The binder covered a patch of β-strands and flanking loops on the proteolytic subunit of the ATP-dependent Clp protease from Pseudomonas. The strands presented valine, isoleucine, tyrosine and proline side chains, while the loops around them carried a mix of charged and nonpolar groups. The binder itself was a helical miniprotein of 68 residues.

The target sequence was: MADHQLRLEKYVDFDNVNPIIGVLNNAVHGDQIEILIVANRGGAVDAAFDLVDAIRQTKASVKLRFSRYIISAAAYIWCWFFVRPESHVEAELPHKPGVVVYHRPRRILNDEHIVFLDELDPNHPYCALMKVIVDKFDELFDELLVVMGYSVANDQPIRFEDADFRHERYHMRTAYYANHDVTLPA

The binder started as: MFDRFFEAFARSPEGGRLLREIVELPEDETEVAFEVLEEVLEERGDSEDFAEEVYRRLIEKIRELRRR

Predicted structure:
Amino acid sequence: MADHQLRLEKYVDFDNVNPIIGVLNNAVHGDQIEILIVANRGGAVDAAFDLVDAIRQTKASVKLRFSRYIISAAAYIWCWFFVRPESHVEAELPHKPGVVVYHRPRRILNDEHIVFLDELDPNHPYCALMKVIVDKFDELFDELLVVMGYSVANDQPIRFEDADFRHERYHMRTAYYANHDVTLPA
Amino acid sequence: MFDRFFEAFARSPEGGRLLREIVELPEDETEVAFEVLEEVLEERGDSEDFAEEVYRRLIEKIRELRRR
Repeated sequence: MADHQLRLEKYVDFDNVNPIIGVLNNAVHGDQIEILIVANRGGAVDAAFDLVDAIRQTKASVKLRFSRYIISAAAYIWCWFFVRPESHVEAELPHKPGVVVYHRPRRILNDEHIVFLDELDPNHPYCALMKVIVDKFDELFDELLVVMGYSVANDQPIRFEDADFRHERYHMRTAYYANHDVTLPA
Repeated sequence: MFDRFFEAFARSPEGGRLLREIVELPEDETEVAFEVLEEVLEERGDSEDFAEEVYRRLIEKIRELRRR
């Protein structure tokens, strides 16, 4: 039986994620693995998906934590287990101020241009891939709002910078589906 | 008790906007901002002035970091 304390810092990419996946894949029943996502701005969504799958499939018991902030792909990893309990995985809320920033996946072209799914020609090759990724994020987002206790439907006028309370689910969904960031304190 | 004040602040519209602005800062400024949050929680977590103290310290520290 082994104890591992692993960190996923700053970004989500295959270089950072693959060593963690290696530990998860080689684990045996009775191993304890703690994964701390530290001040992480996200990155490669495919790497995040691989890590989620590895956490789901490991024989170890996993404690999944974050500190300070998790954004985008990093948020997806932690939120997946916060929303969708697995018997061997515990997603813990931070003990100090923590912030989750969740948004629809996007591409950054030429370092300056952000491209969202609804801006692509439906026949563009990227549409099929982006749709799969966006659908996964959308489904998790809707479940996350329910789990965090945000109220259903509010037909009040929308202010994106005000859409961050659980009793204002309508506003948060409006911001998210308009391709804006949603900031969730944790 | 200080956890109640942070939670209430963070879930207010003003607190949510501040937290979003913090994470949109450059990495070194975001780090300083979280240090301020943690410090004010430790010192004044049970104070009604929590939000105002956070805001005041953040403005001061960010300006200092951007010094020209």

All structures and binding effects here were calculated, and only experiments could confirm them. At each step, a script made one or more replacements in the parent sequence, meaning the best design up to that point.

The first step was Phe6Ile/Leu19Val/Glu27Asp. Phe6, in the binder's first helix, lay against target Pro97, and Leu19, in the second, against target Val99 and Pro185. Glu27, in the third, only grazed target Lys10, Arg41 and Tyr69. The variant was predicted to bind far more weakly and was dropped. It could not be placed reliably on the target. Shrinking two hydrophobic side chains may have loosened the fit, though the three effects could not be separated.

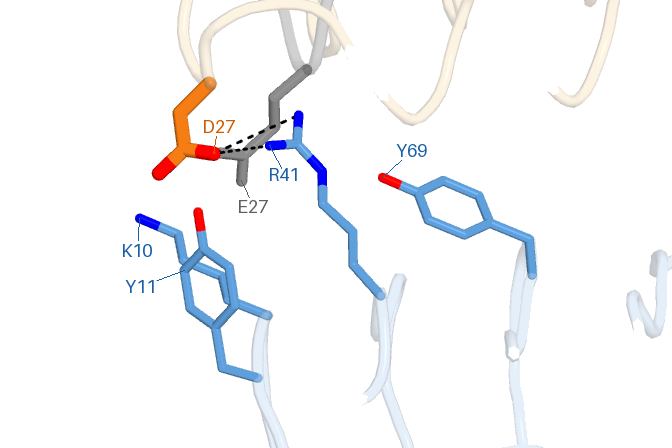
Glu27Asp is shown with target Lys10, Tyr11, Arg41 and Tyr69, with the old side chain gray, the new one orange and target residues blue. Dashes in these pictures mark polar contacts in a single prediction; some don't hold up in repeat predictions, and the text doesn't count them.

Phe6Tyr added a hydroxyl to the ring that rested on target Pro97. Predicted binding tightened, and this became the parent sequence. The binder shifted, with Tyr6 now hydrogen bonding to target Tyr150 and leaning on Pro185. Tyrosine probably suited the site because it kept an aromatic face for proline while offering a polar tip.

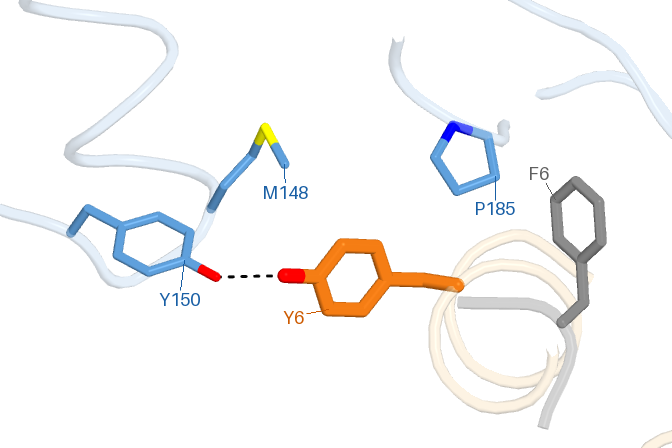
Phe6Tyr is shown near target Met148, Tyr150 and Pro185, with the old binder overlaid on the new pose.

Thr30Ser removed a methyl group from a third-helix residue that just brushed target Tyr69. This design was predicted to bind more tightly and was carried forward. Ser30 made equally little contact, but the binder moved. Its Arg11 gained packing against target Tyr150 and a backbone hydrogen bond to His167, and its Arg17 reached target Phe165. The benefit seemed to come from this repositioning.

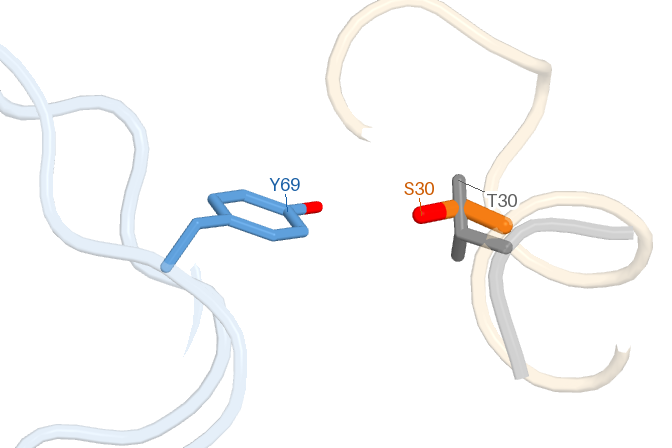
Thr30Ser is shown beside target Tyr69.

Leu19Phe/Val23Leu enlarged two side chains in the second helix. Leu19 had touched target Val99, while Val23 had nestled among target Tyr69, Ile71 and Val99, its backbone hydrogen bonded to Arg41. Computed binding was much weaker, so the parent sequence stood. No trustworthy arrangement of the complex emerged. One or both side chains may have been too bulky for the helix to lie against the strands.

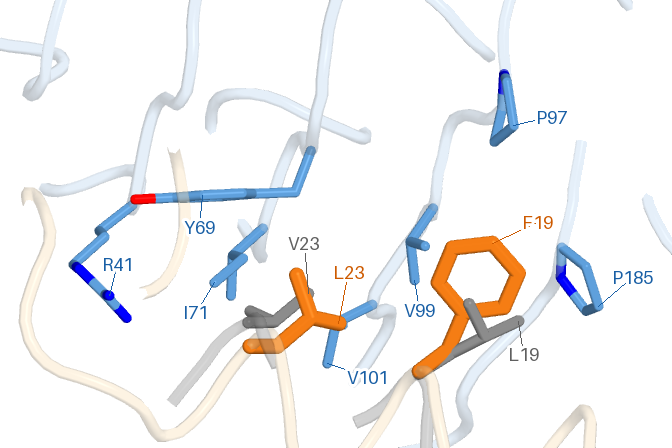
Leu19Phe/Val23Leu is overlaid on the earlier pose, near target Arg41, Tyr69, Ile71, Val99 and Pro185.

Leu41Tyr put an aromatic ring where the binder's third helix met target Pro97. The variant was predicted to bind more weakly and was set aside. Tyr41 still touched the proline, but the pose changed. Binder Tyr6 left target Pro97 for Arg169 and Met172, and binder Ala10 and Arg11 lost their packing against target Pro185 and Tyr150, respectively. The larger ring apparently displaced the first helix, at a cost that a new salt bridge from binder Glu42 to target Lys96 did not repay.

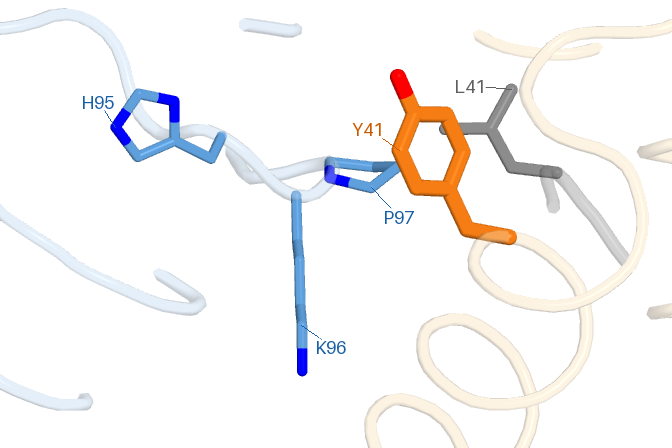
Leu41Tyr is shown with target His95, Lys96 and Pro97.

Next came Asp3Asn/Glu35Asp. Asp3, in the binder's N-terminal loop, had no lasting contact with the target, and Glu35, in the third helix, scarcely reached target Arg68. Together the replacements gave tighter predicted binding, and both were kept. Asp35 formed a salt bridge with that arginine, and binder Glu31 gained a backbone hydrogen bond to it, although binder Arg11 and Glu38 lost packing against target Tyr150 and Pro97, respectively. The shorter acid plausibly held its charge in a better place, but a contribution from Asn3, still without a steady partner, could not be excluded.

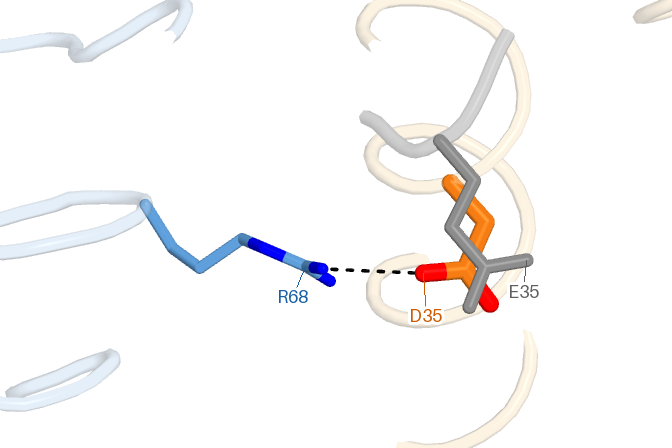
Glu35Asp is shown beside target Arg68.

Glu31Asp/Val32Ala/Val54Ala shortened the acid that made the backbone hydrogen bond to target Arg68. It also trimmed valines in the third and fourth helices, neither in steady contact with the target. The result was predicted to bind more tightly and became the parent sequence. Asp31 kept the hydrogen bond and added a salt bridge to the same arginine, while the alanines stayed off the interface. Binder Met1 also settled against target Lys96 and Pro97 and paired its backbone with that of Ala186. Better charge pairing was a reasonable explanation, though no replacement was tested alone.

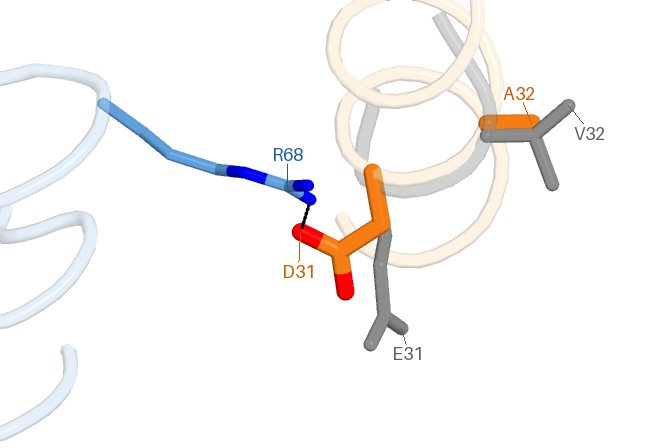
Glu31Asp and Val32Ala are shown with target Arg68.

Leu19His exchanged the leucine lying on target Val99 for a polar ring. Predicted binding fell sharply, and the replacement was discarded. His19 sat against target Thr183 and Pro185 instead, and as the binder shifted, its Met1 lost its contacts while Phe2 and Phe5 met target Ala186 and Pro97, respectively. Histidine was probably a poor substitute for leucine's particular shape and nonpolar surface next to the valine.

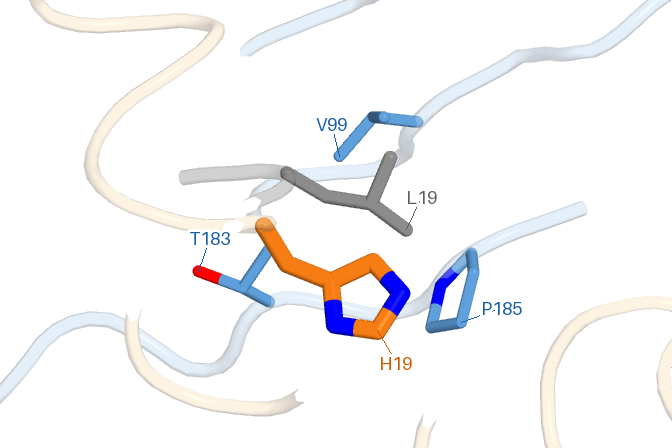
Leu19His is shown among target Val99, Thr183 and Pro185.

Ala10Arg/Val23Arg/Phe34Arg placed an arginine in each of the first three helices. Ala10 had rested on target Pro185, Val23 on Tyr69, Ile71 and Val99, and Phe34 on target Arg68, Tyr69 and Val99. This variant was predicted to bind far more weakly and went no further. It had no well-defined position on the target, presumably because long, charged side chains were hard to bury against a largely nonpolar surface.

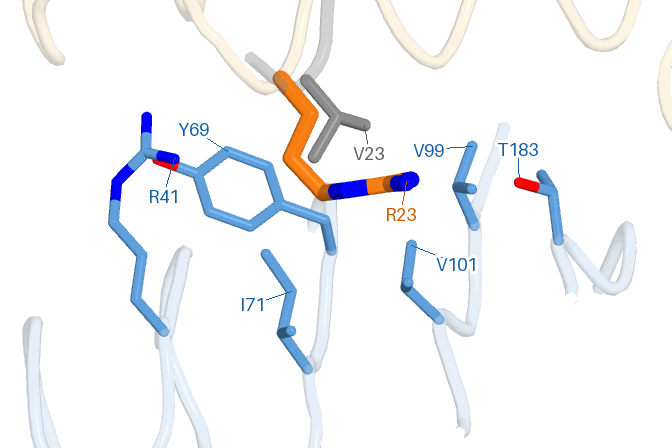
Val23Arg is overlaid on the earlier pose, near target Arg41, Tyr69, Ile71, Val99 and Val101.

Leu19Ala/Leu37Ile altered the leucine on target Val99 and a third-helix leucine on target Pro97. Modelled binding was much weaker, and neither replacement was kept. Both new residues retained those partners, but the binder moved, losing its Met1 contacts and bringing Phe5 onto target Pro97 and Arg20 onto target Thr183. Alanine may have left too much space unfilled, although the branching of isoleucine could also have disturbed the fit.

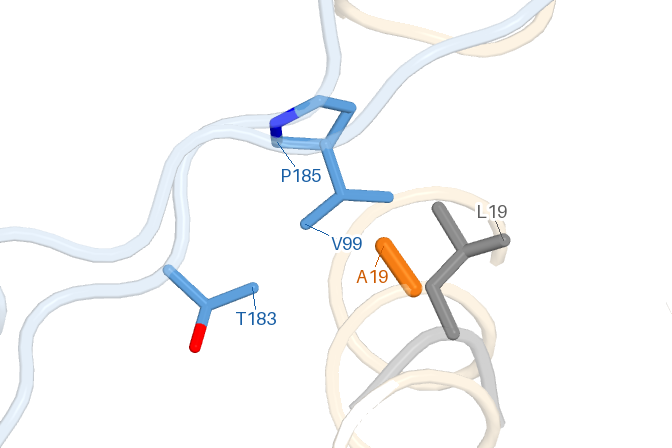
Leu19Ala is shown with target Val99, Thr183 and Pro185.

Leu25Gln fell in the loop after the binder's second helix, where Leu25 made a backbone hydrogen bond to target Arg41. The design was predicted to bind far more weakly, leaving the parent sequence in place. Gln25 preserved that bond, binder Ser30 gained one to the same arginine, and binder Met1 lost its bond to target Ala186. These contacts did not explain so large an effect. Perhaps the leucine supported the binder's own fold.

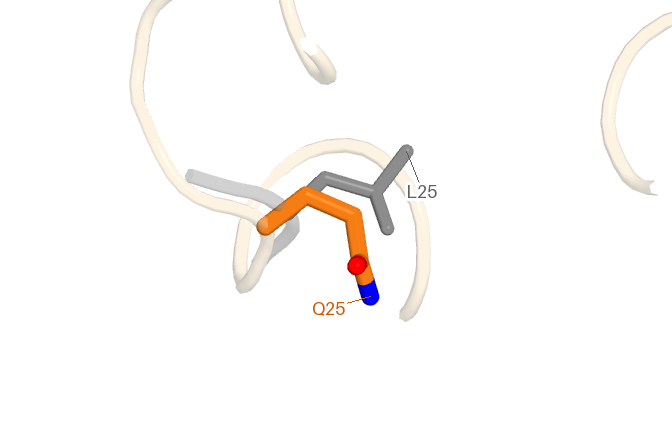
Leu25Gln is shown in close-up on the binder.

Arg11Lys kept the positive charge at a first-helix position that lay against target Tyr150 and His167, with a backbone hydrogen bond to His167 and a hydrogen bond to the backbone of Met148. Predicted binding was about the same, and the parent sequence was retained. Lys11 lost the Met148 bond but held the other contacts and also touched target Pro185, suggesting that either long, basic side chain could serve.

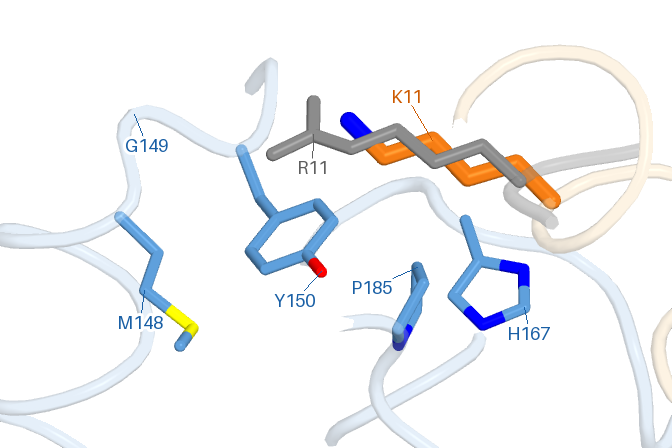
Arg11Lys is shown with target Met148, Gly149, Tyr150, His167 and Pro185.

Arg17Val/Arg20Ile/Val23Trp made the second helix more hydrophobic. Both arginines had leaned on target Phe165, and Arg20 had also contacted target Asp181, hydrogen bonding to its backbone and to Thr183. Val23 had occupied its niche by target Tyr69, Ile71 and Val99. Far weaker binding was predicted, and the variant was dropped. With no dependable model of the complex, the likely causes were crowding by tryptophan, loss of the arginine contacts, or both.

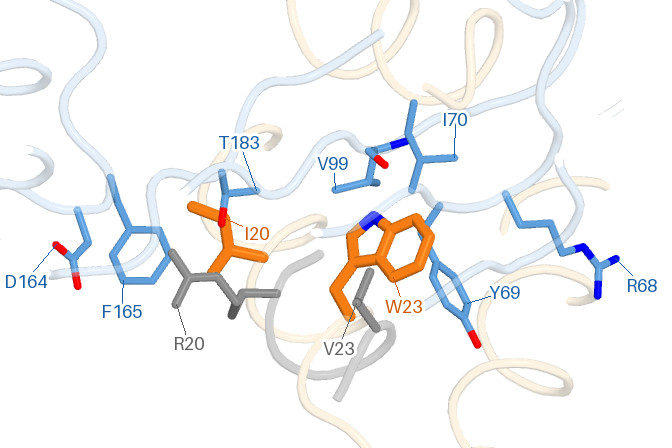
Arg20Ile and Val23Trp are overlaid on the earlier pose, near target Tyr69, Val99, Phe165 and Thr183.

Pro26Asp changed a binder loop residue that had no persistent contact with the target. Computed binding hardly moved, and the parent sequence kept its proline. Asp26 found no partner either, which probably explained the tolerance.

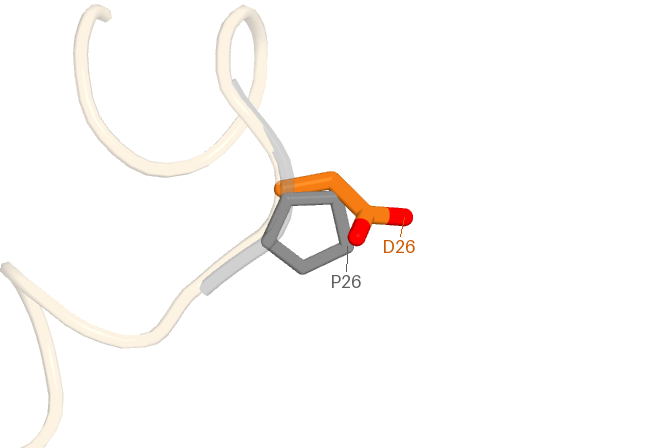
Pro26Asp is shown in close-up on the binder.

Leu41Val shortened a binder side chain resting on target Pro97. The variant was predicted to bind about as tightly as the parent sequence and was not adopted. Val41 still reached the proline, so this position seemed to accept a smaller aliphatic group more readily than tyrosine. Binder Met1 lost its contacts here without evident cost, which suggested that their loss alone had not caused the earlier declines.

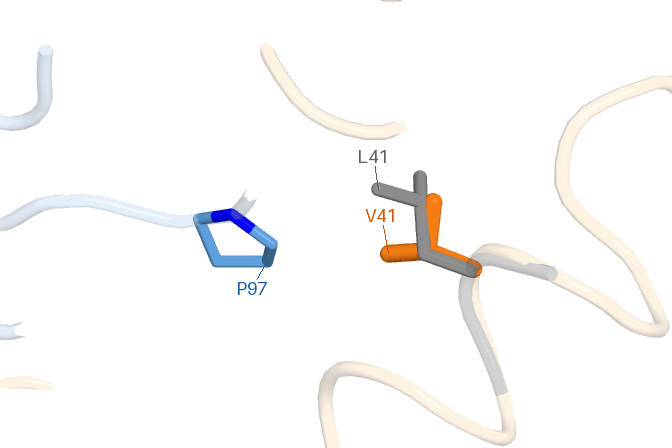
Leu41Val is shown beside target Pro97.

Arg20Gln/Val23Asp replaced the arginine spanning target Phe165, Asp181 and Thr183, along with the valine facing target Tyr69, Ile71 and Val99. The pair weakened predicted binding greatly and was discarded. The binder took up no convincing position. Burying a carboxylate among nonpolar side chains was probably costly, and glutamine may not have reproduced the arginine's reach.

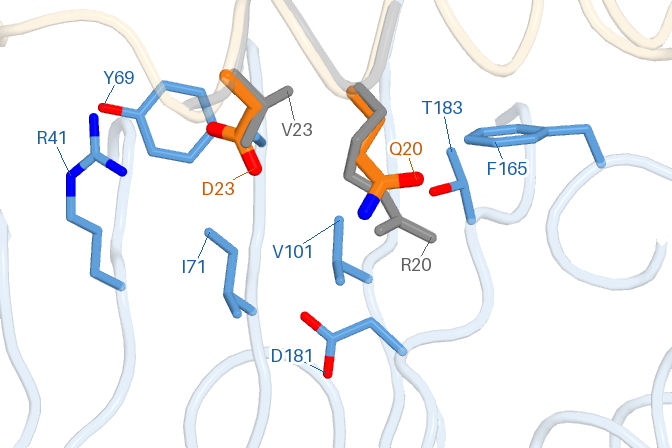
Arg20Gln/Val23Asp is overlaid on the earlier pose, near target Tyr69, Ile71, Phe165, Asp181 and Thr183.

Phe34Ile removed the third-helix ring that lay across target Arg68, Tyr69 and Val99. This design was predicted to bind far more weakly and was not kept. The single replacement left the binder's placement uncertain, suggesting that hydrophobicity was insufficient here without the broad, flat ring.

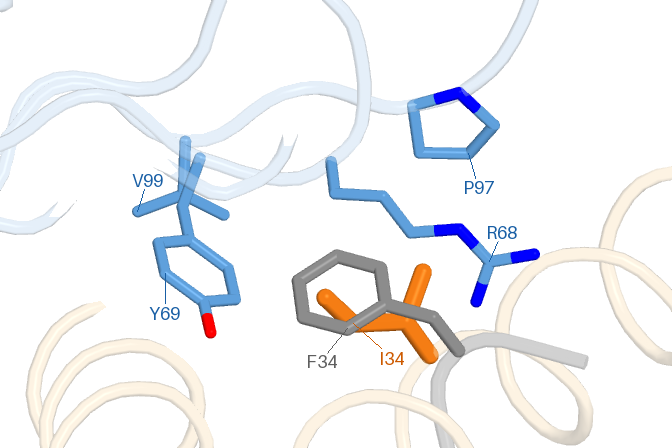
Phe34Ile is shown with target Arg68, Tyr69, Pro97 and Val99.

The best design overall came from the seventh step and carried Asp3Asn/Phe6Tyr/Thr30Ser/Glu31Asp/Val32Ala/Glu35Asp/Val54Ala. It was predicted to bind far more tightly than the starting design, with a confidently modelled interface.

Its sequence was: MFNRFYEAFARSPEGGRLLREIVELPEDESDAAFDVLEEVLEERGDSEDFAEEAYRRLIEKIRELRRR

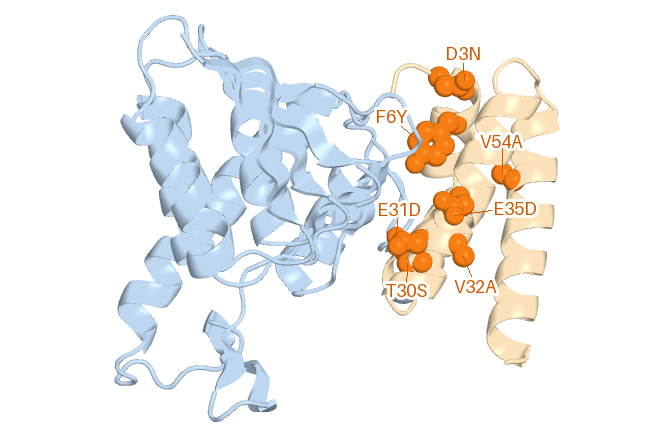
The final complex is shown with the target pale blue, the binder pale orange and the side chains that differ from the start as orange spheres.

Taken together, the predictions favored a closely fitted hydrophobic center, with binder Leu19, Val23 and Phe34 covering target Tyr69, Ile71 and Val99. Single replacements supported leucine at 19 and an aromatic ring at 34. The case for a compact nonpolar residue at 23 was less direct, since it was only ever changed alongside others. Nearby, the favored design placed Ala10 on target Pro185 and aliphatic side chains at 37 and 41 on target Pro97. Tyrosine was preferred to phenylalanine at 6, where it finally lay on target Pro97 and hydrogen bonded to the backbone of Gly98.

Around that center, the predictions favored designs with aspartates at binder positions 31 and 35 facing target Arg68, alongside salt bridges from binder Glu38 to target Arg68 and Lys96 and from binder Glu27 to target Lys10. They also favored serine at 30, accepted arginine or lysine at 11, and gave no reason to disturb binder Arg17 and Arg20 over target Phe165. The changes to avoid were added bulk, charge or empty space in the hydrophobic center, tyrosine at 41, and a polar substitute for binder Leu25, which appeared to matter even though its only bond to the target came from its backbone.